The target is a DNA repair protein from Pseudomonas.

Target sequence: MNIENRYTAAREKFFAENPRALTQIESVKPAVIEACGVTVDEYREQQRLVIFAEAARSRGLEIDEFVIRLLAESPEQANEWRLDQHRKIAAALGIDWDEYKQLNRIAG

Starting nanobody, numbered sequentially along the chain: QLQLVESGGGLVQAGGSMRLSCAASGSISGLLMGWHRQAPGKQRELVAAIVGGGSYYDDSVKGRFTISRDNTKNTVYLQMNSLKVEDTAVYYCARILGALLELSYWGQGTQVTVSS

A model of the two together, with the target as the first chain:
């Protein structure tokens, strides 16, 4: 599962586990939303993204870590996903992977 | 979480103008923000709301009140013109999460009194 699909799946799982948050978003009157010049569907999607980010923040978590905690089925899978993130960061920074691991105290 | 502080209320004569400010403790970008008011003996009612580039107004204030925001200052404003005695109320800034008042984040309120 790629990162984009993990983010989407995590949001879907979060709201399946927190249905009151969906009910709150959906209770805002369409007339209020449409007067602001946005469609109801666009508004609701934006608010789902905002509330998901706030849920991560309230737990003291970065979004990527929150996604991992919601979706990973084992500690081993969670570690694989965390390492994949580190590899992408090292590549983006142009740092050798072995050097990156040593600088960040990553085993393996 | 998000803390809201209203200011700018006071006493004003009918026909006058007043600008309310709402300072937020964090980013308001992308949030549905609004002003509610509560007159003596009445329930709190939505006056104006803003999200994205557009605004909503209750019919009783349309054409007289303007909601705006400055995302760089995390501040929402309510410009109130042509004030009427009926506009007398405590005005509350809110981050609107839904129809239920207890689920929105609220400021402490600022009193607006319009004298004839």

Nothing here is measured in an assay; all structures and effects on binding are computed predictions.

## Mutant 1

Q: Is G54A with R95Y deleterious to binding?

A: Yes, it is predicted to be highly deleterious. In the starting binder, G54 in CDR2 forms a backbone-to-backbone hydrogen bond with target C36, and R95 in CDR3 forms a salt bridge with target E54. The mutant has no reliable pose. Losing the positive charge may contribute, but neither edit is tested alone.

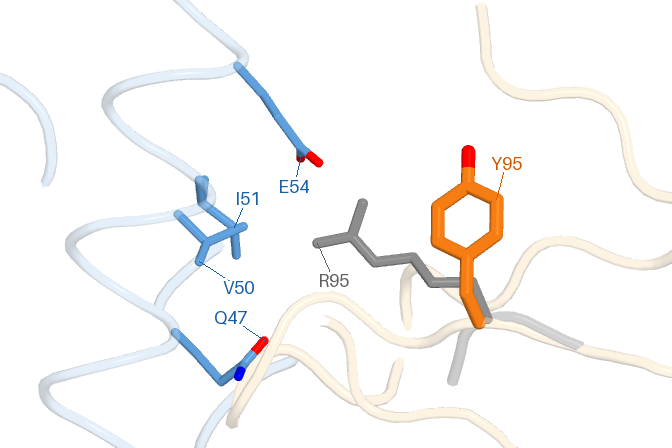
R95Y overlaid on the earlier pose, with the old side chain gray, the new one orange and target Q47, V50, I51 and E54 blue. Throughout, dashed lines are the polar contacts of just the one model drawn; the text counts only contacts that most of the models share.

## Mutant 2

Q: If we swap in L31W, does the binder hold on any differently?

A: Yes, it loses much of its predicted hold. Binder L31 in CDR1 only grazes target V50 and E54. The mutant cannot be placed confidently, perhaps because tryptophan is too bulky here.

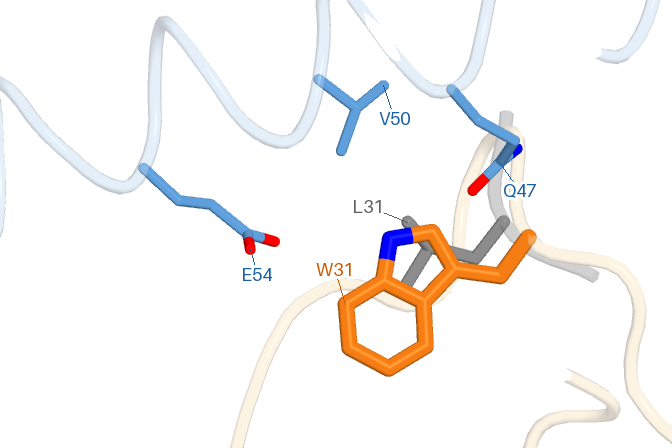
L31W beside target Q47, V50 and E54.

## Mutant 3

Q: Say we put A99G into the binder. Gain, loss or no real change?

A: A predicted gain, making this the current lead. Binder A99 in CDR3 rests against target S27 and hydrogen-bonds to it through the backbone. Glycine gives up the packing but keeps the bond, and its flexibility may let the loop settle more comfortably.

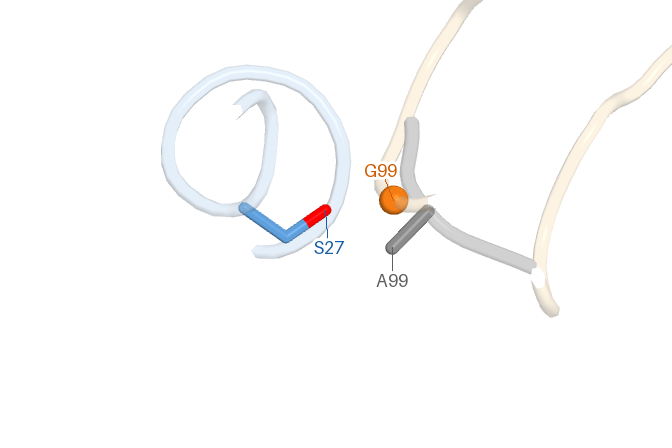
A99G beside target S27.

## Mutant 4

Q: Is G54M with G98I better, worse or the same as the current lead?

A: Far worse, by prediction. Binder G54 bonds to the backbone of target C36, while G98 in CDR3 brushes target Q24, S27 and V28. No dependable pose emerges; either added side chain might crowd the target.

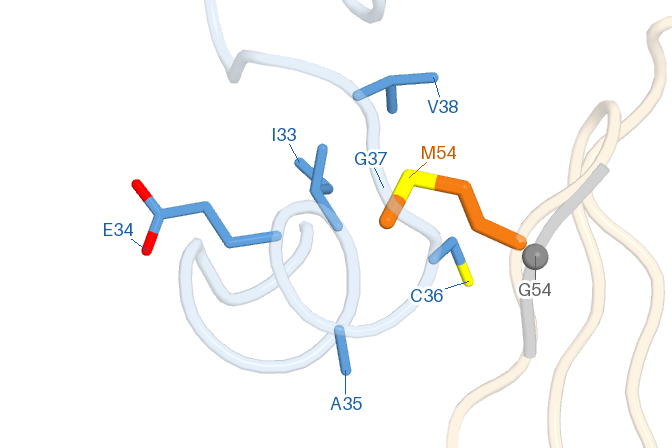
G54M overlaid on the earlier pose, near target I33 through V38.

## Mutant 5

Q: Does G30N with G98K strengthen the binder's hold?

A: No, predicted binding gets much weaker. The backbone of binder G30 in CDR1 hydrogen-bonds to target Q47, and binder G98 lies near target Q24, S27 and V28. The mutant's placement is uncertain, so contacts cannot assign the blame.

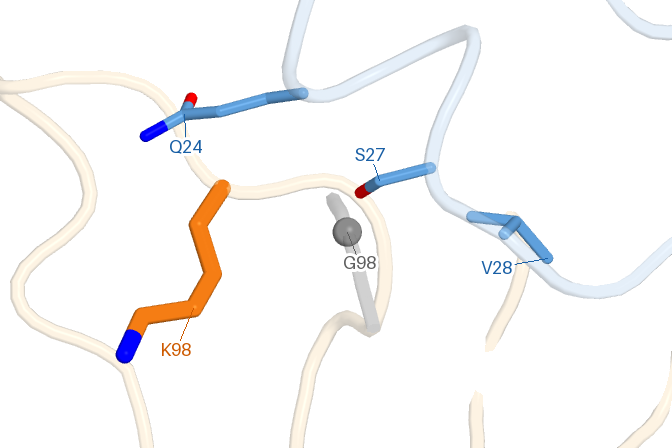
G98K overlaid on the earlier pose, near target Q24, S27 and V28.

## Mutant 6

Q: Does S55R leave binding unchanged?

A: No, computed binding falls sharply. Binder S55 in CDR2 lightly touches target A35 and C36. Arginine yields no trustworthy pose, suggesting that a long, charged side chain suits this nonpolar patch poorly.

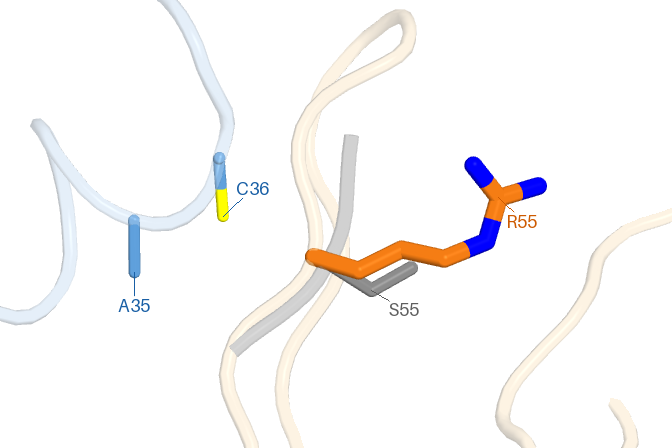
S55R overlaid on the earlier pose, near target A35 and C36.

## Mutant 7

Q: Is S55A with L100S deleterious to binding?

A: No, it is predicted to be advantageous, and both edits join the current lead. Binder A55 grazes target A35 and C36 as serine does, and position 100 in CDR3 has no consistent target contact before or after. The contacts do not explain the gain.

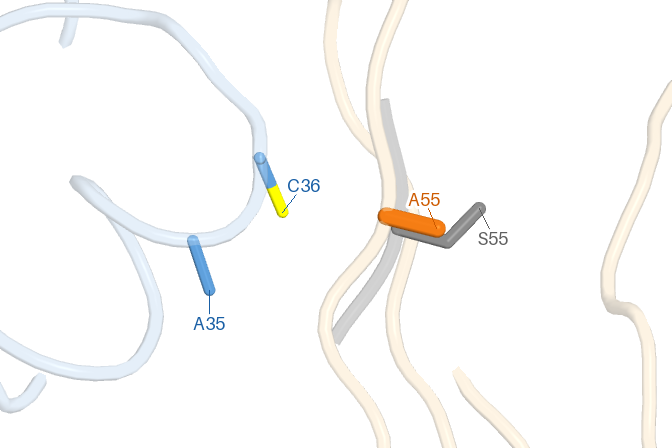
S55A beside target A35 and C36.

## Mutant 8

Q: If we swap in L31Y, does the binder's hold change?

A: Yes, its modelled hold is far weaker. Binder L31 skims target V50 and E54, whereas tyrosine leaves the pose unresolved. Together with L31W, this suggests that large aromatic rings fit badly here.

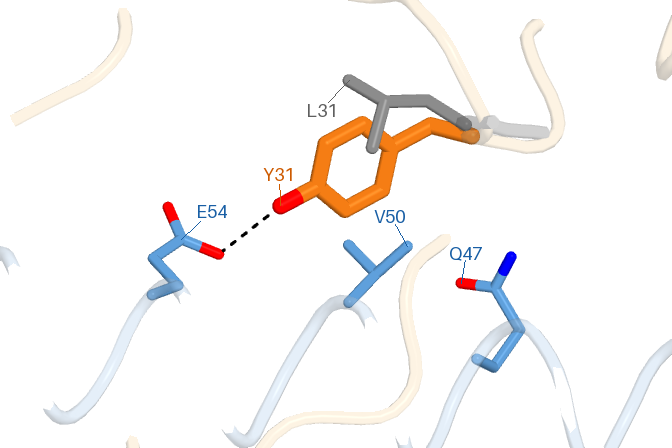
L31Y beside target Q47, V50 and E54.

## Mutant 9

Q: Say we introduce Y56H. Gain, loss or no real change?

A: A large predicted loss. Binder Y56 in CDR2 lies against target V32 and A35, and the mutant has no reliable pose. The smaller, more polar histidine ring probably covers this hydrophobic helix surface less well.

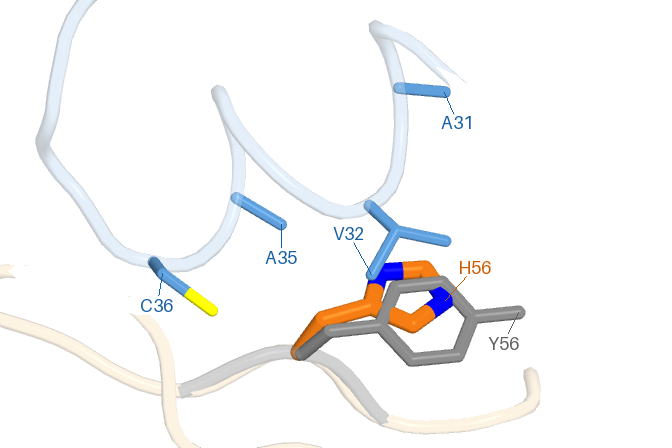
Y56H overlaid on the earlier pose, near target A31, V32, A35 and C36.

## Mutant 10

Q: Is V51Y with L103W better, worse or the same as the current lead?

A: Better, by prediction, and both edits carry forward. In CDR2, binder Y51 keeps valine's contacts with target C36 and Y43 and also reaches V38. In CDR3, binder W103 keeps leucine's contact with target Q24 and adds S27. The broader packing may outweigh the loss of binder G54's hydrogen bond to target C36, though each edit's share is unknown.

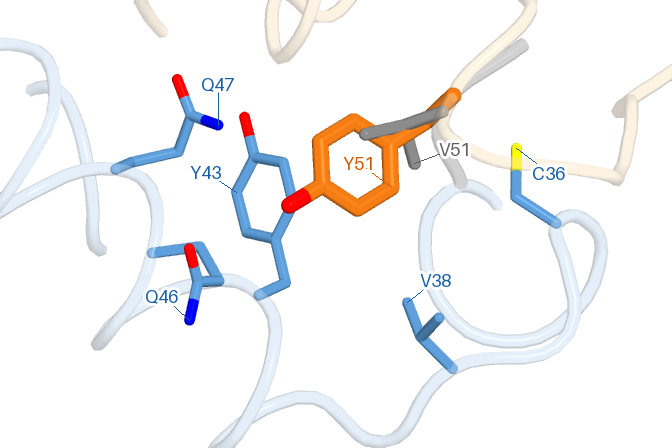
V51Y among target C36, V38, Y43, Q46 and Q47.

## Mutant 11

Q: Does Y56M with G98T strengthen binding?

A: No, it is expected to get much weaker. Binder M56 retains tyrosine's contact with target A35 but loses V32. Binder T98 presses against target Q24, which glycine only brushes. Meanwhile, binder W103 loses its packing with target Q24 and S27, and binder L32 with target V28, suggesting a wider disturbance.

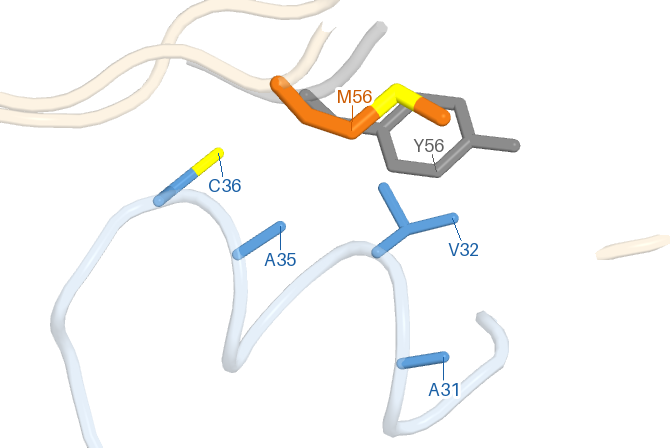
Y56M beside target A31, V32, A35 and C36.

## Mutant 12

Q: Does Y51V with Y56N leave binding unchanged?

A: No, predicted binding drops steeply. Binder Y51 covers target C36, V38 and Y43, and binder Y56 covers target V32 and A35. Without both rings there is no convincing pose, plausibly because too much hydrophobic packing disappears.

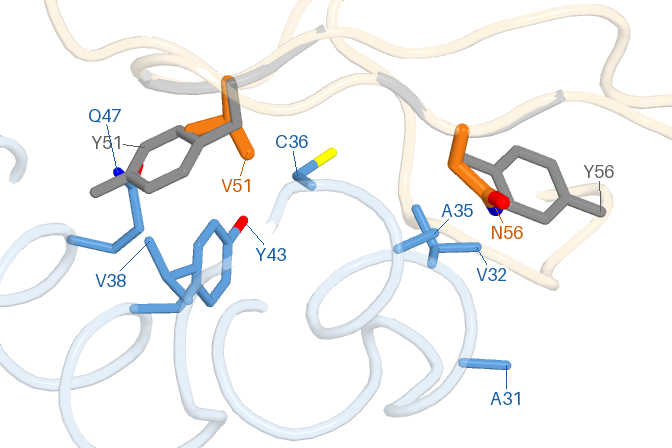
Y51V and Y56N overlaid on the earlier pose, near target V32, A35, C36, V38 and Y43.

## Mutant 13

Q: Is G30L with W103D deleterious to binding?

A: No, it is modelled as advantageous, and both edits enter the current lead. Binder L30 keeps the backbone hydrogen bond to target Q47 and adds packing against Q46 and V50. Binder D103 gives up target S27 but stays against Q24 and hydrogen-bonds to it, as a carboxylate readily can. Binder G54 also regains its bond to target C36. Either edit, or both, could supply the gain.

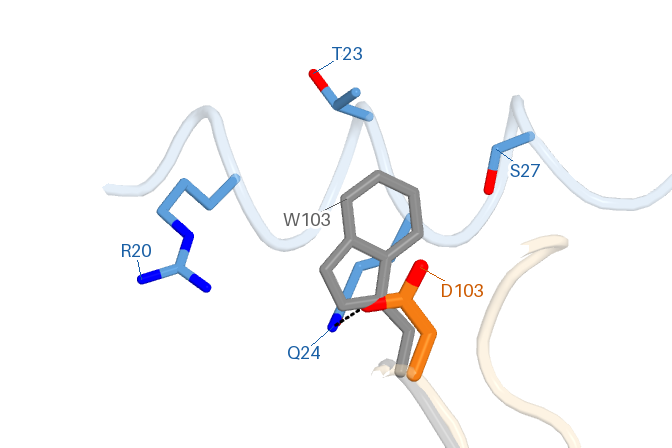
W103D beside target R20, T23, Q24 and S27.

## Mutant 14

Q: If we swap in G98W, does the binder hold on any differently?

A: Yes, its predicted hold weakens. Tryptophan leans on target S27, which glycine only grazes, but the hydrogen bonds from binder G99 to target S27 and binder G54 to target C36 disappear. Binder D103 also stops packing against target Q24, while binder L46 gains contact with target V32. The bulky ring may shift the binder.

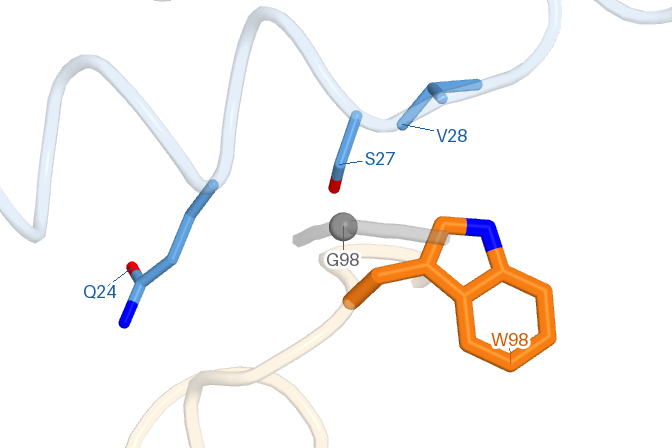
G98W beside target Q24, S27 and V28.

## Mutant 15

Q: Say we introduce Y51H and G54L. Gain, loss or no real change?

A: A large computed loss. Binder H51 keeps tyrosine's packing partners and adds a hydrogen bond to target Q46. Binder L54 trades the backbone bond with target C36 for packing against C36 and G37. Mutant 10 improves without that bond, so its loss is an incomplete explanation; replacing glycine may also strain the loop.

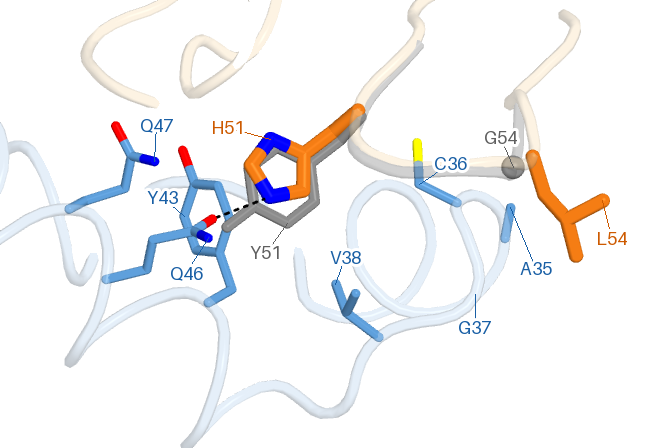
Y51H and G54L near target C36, G37, V38, Y43 and Q46.

## Mutant 16

Q: Is D103P better, worse or the same as the current lead?

A: Worse, by prediction. Binder D103 touches and hydrogen-bonds to target Q24, whereas proline makes no lasting target contact. Binder G54 also loses its bond to target C36. New packing between binder L46 and target V32 apparently does not compensate.

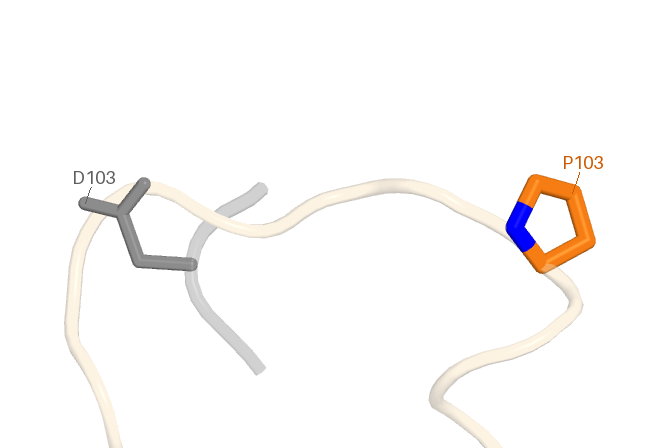
D103P, with the earlier binder overlaid on the new pose and no target residue close enough to draw.

## What the target wants

The best design overall is mutant 13, predicted to bind far better than the start. It carries G30L, V51Y, S55A, A99G, L100S and L103D.

Final sequence: QLQLVESGGGLVQAGGSMRLSCAASGSISLLLMGWHRQAPGKQRELVAAIYGGGAYYDDSVKGRFTISRDNTKNTVYLQMNSLKVEDTAVYYCARILGGSLEDSYWGQGTQVTVSS

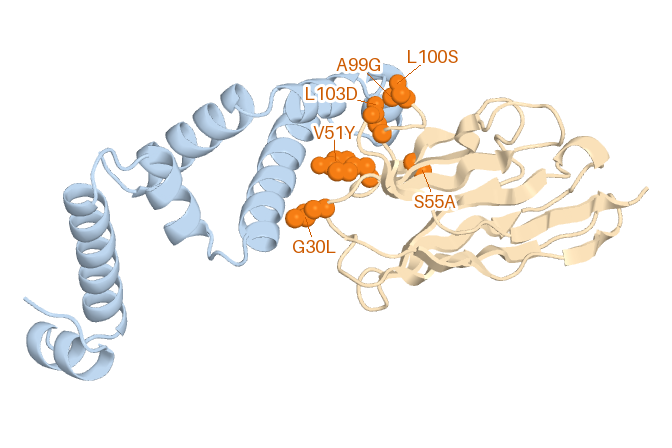
The final complex, with the target pale blue, the binder pale orange and side chains that differ from the start as orange spheres.

The predictions favor hydrophobic coverage: binder Y56 on target V32 and A35, binder Y51 on target C36, V38 and Y43, binder L32 on target V28 and Y43, and binder L30 on target Q46 and V50. They pair this with polar side chains, positive binder R95 at target E54 and hydrogen-bonding binder D103 at target Q24. The backbones of binder L30, G54 and G99 bond to target Q47, C36 and S27, respectively.

Single edits support tyrosine at binder position 56, glycine at 98 and 99, and aspartate over proline at 103. The preferences at 30, 51, 54 and 95 rest on paired edits, and 32 is untested. Even lightly touching positions matter: the predictions favor avoiding large aromatics at 31, arginine at 55 and added bulk at 98.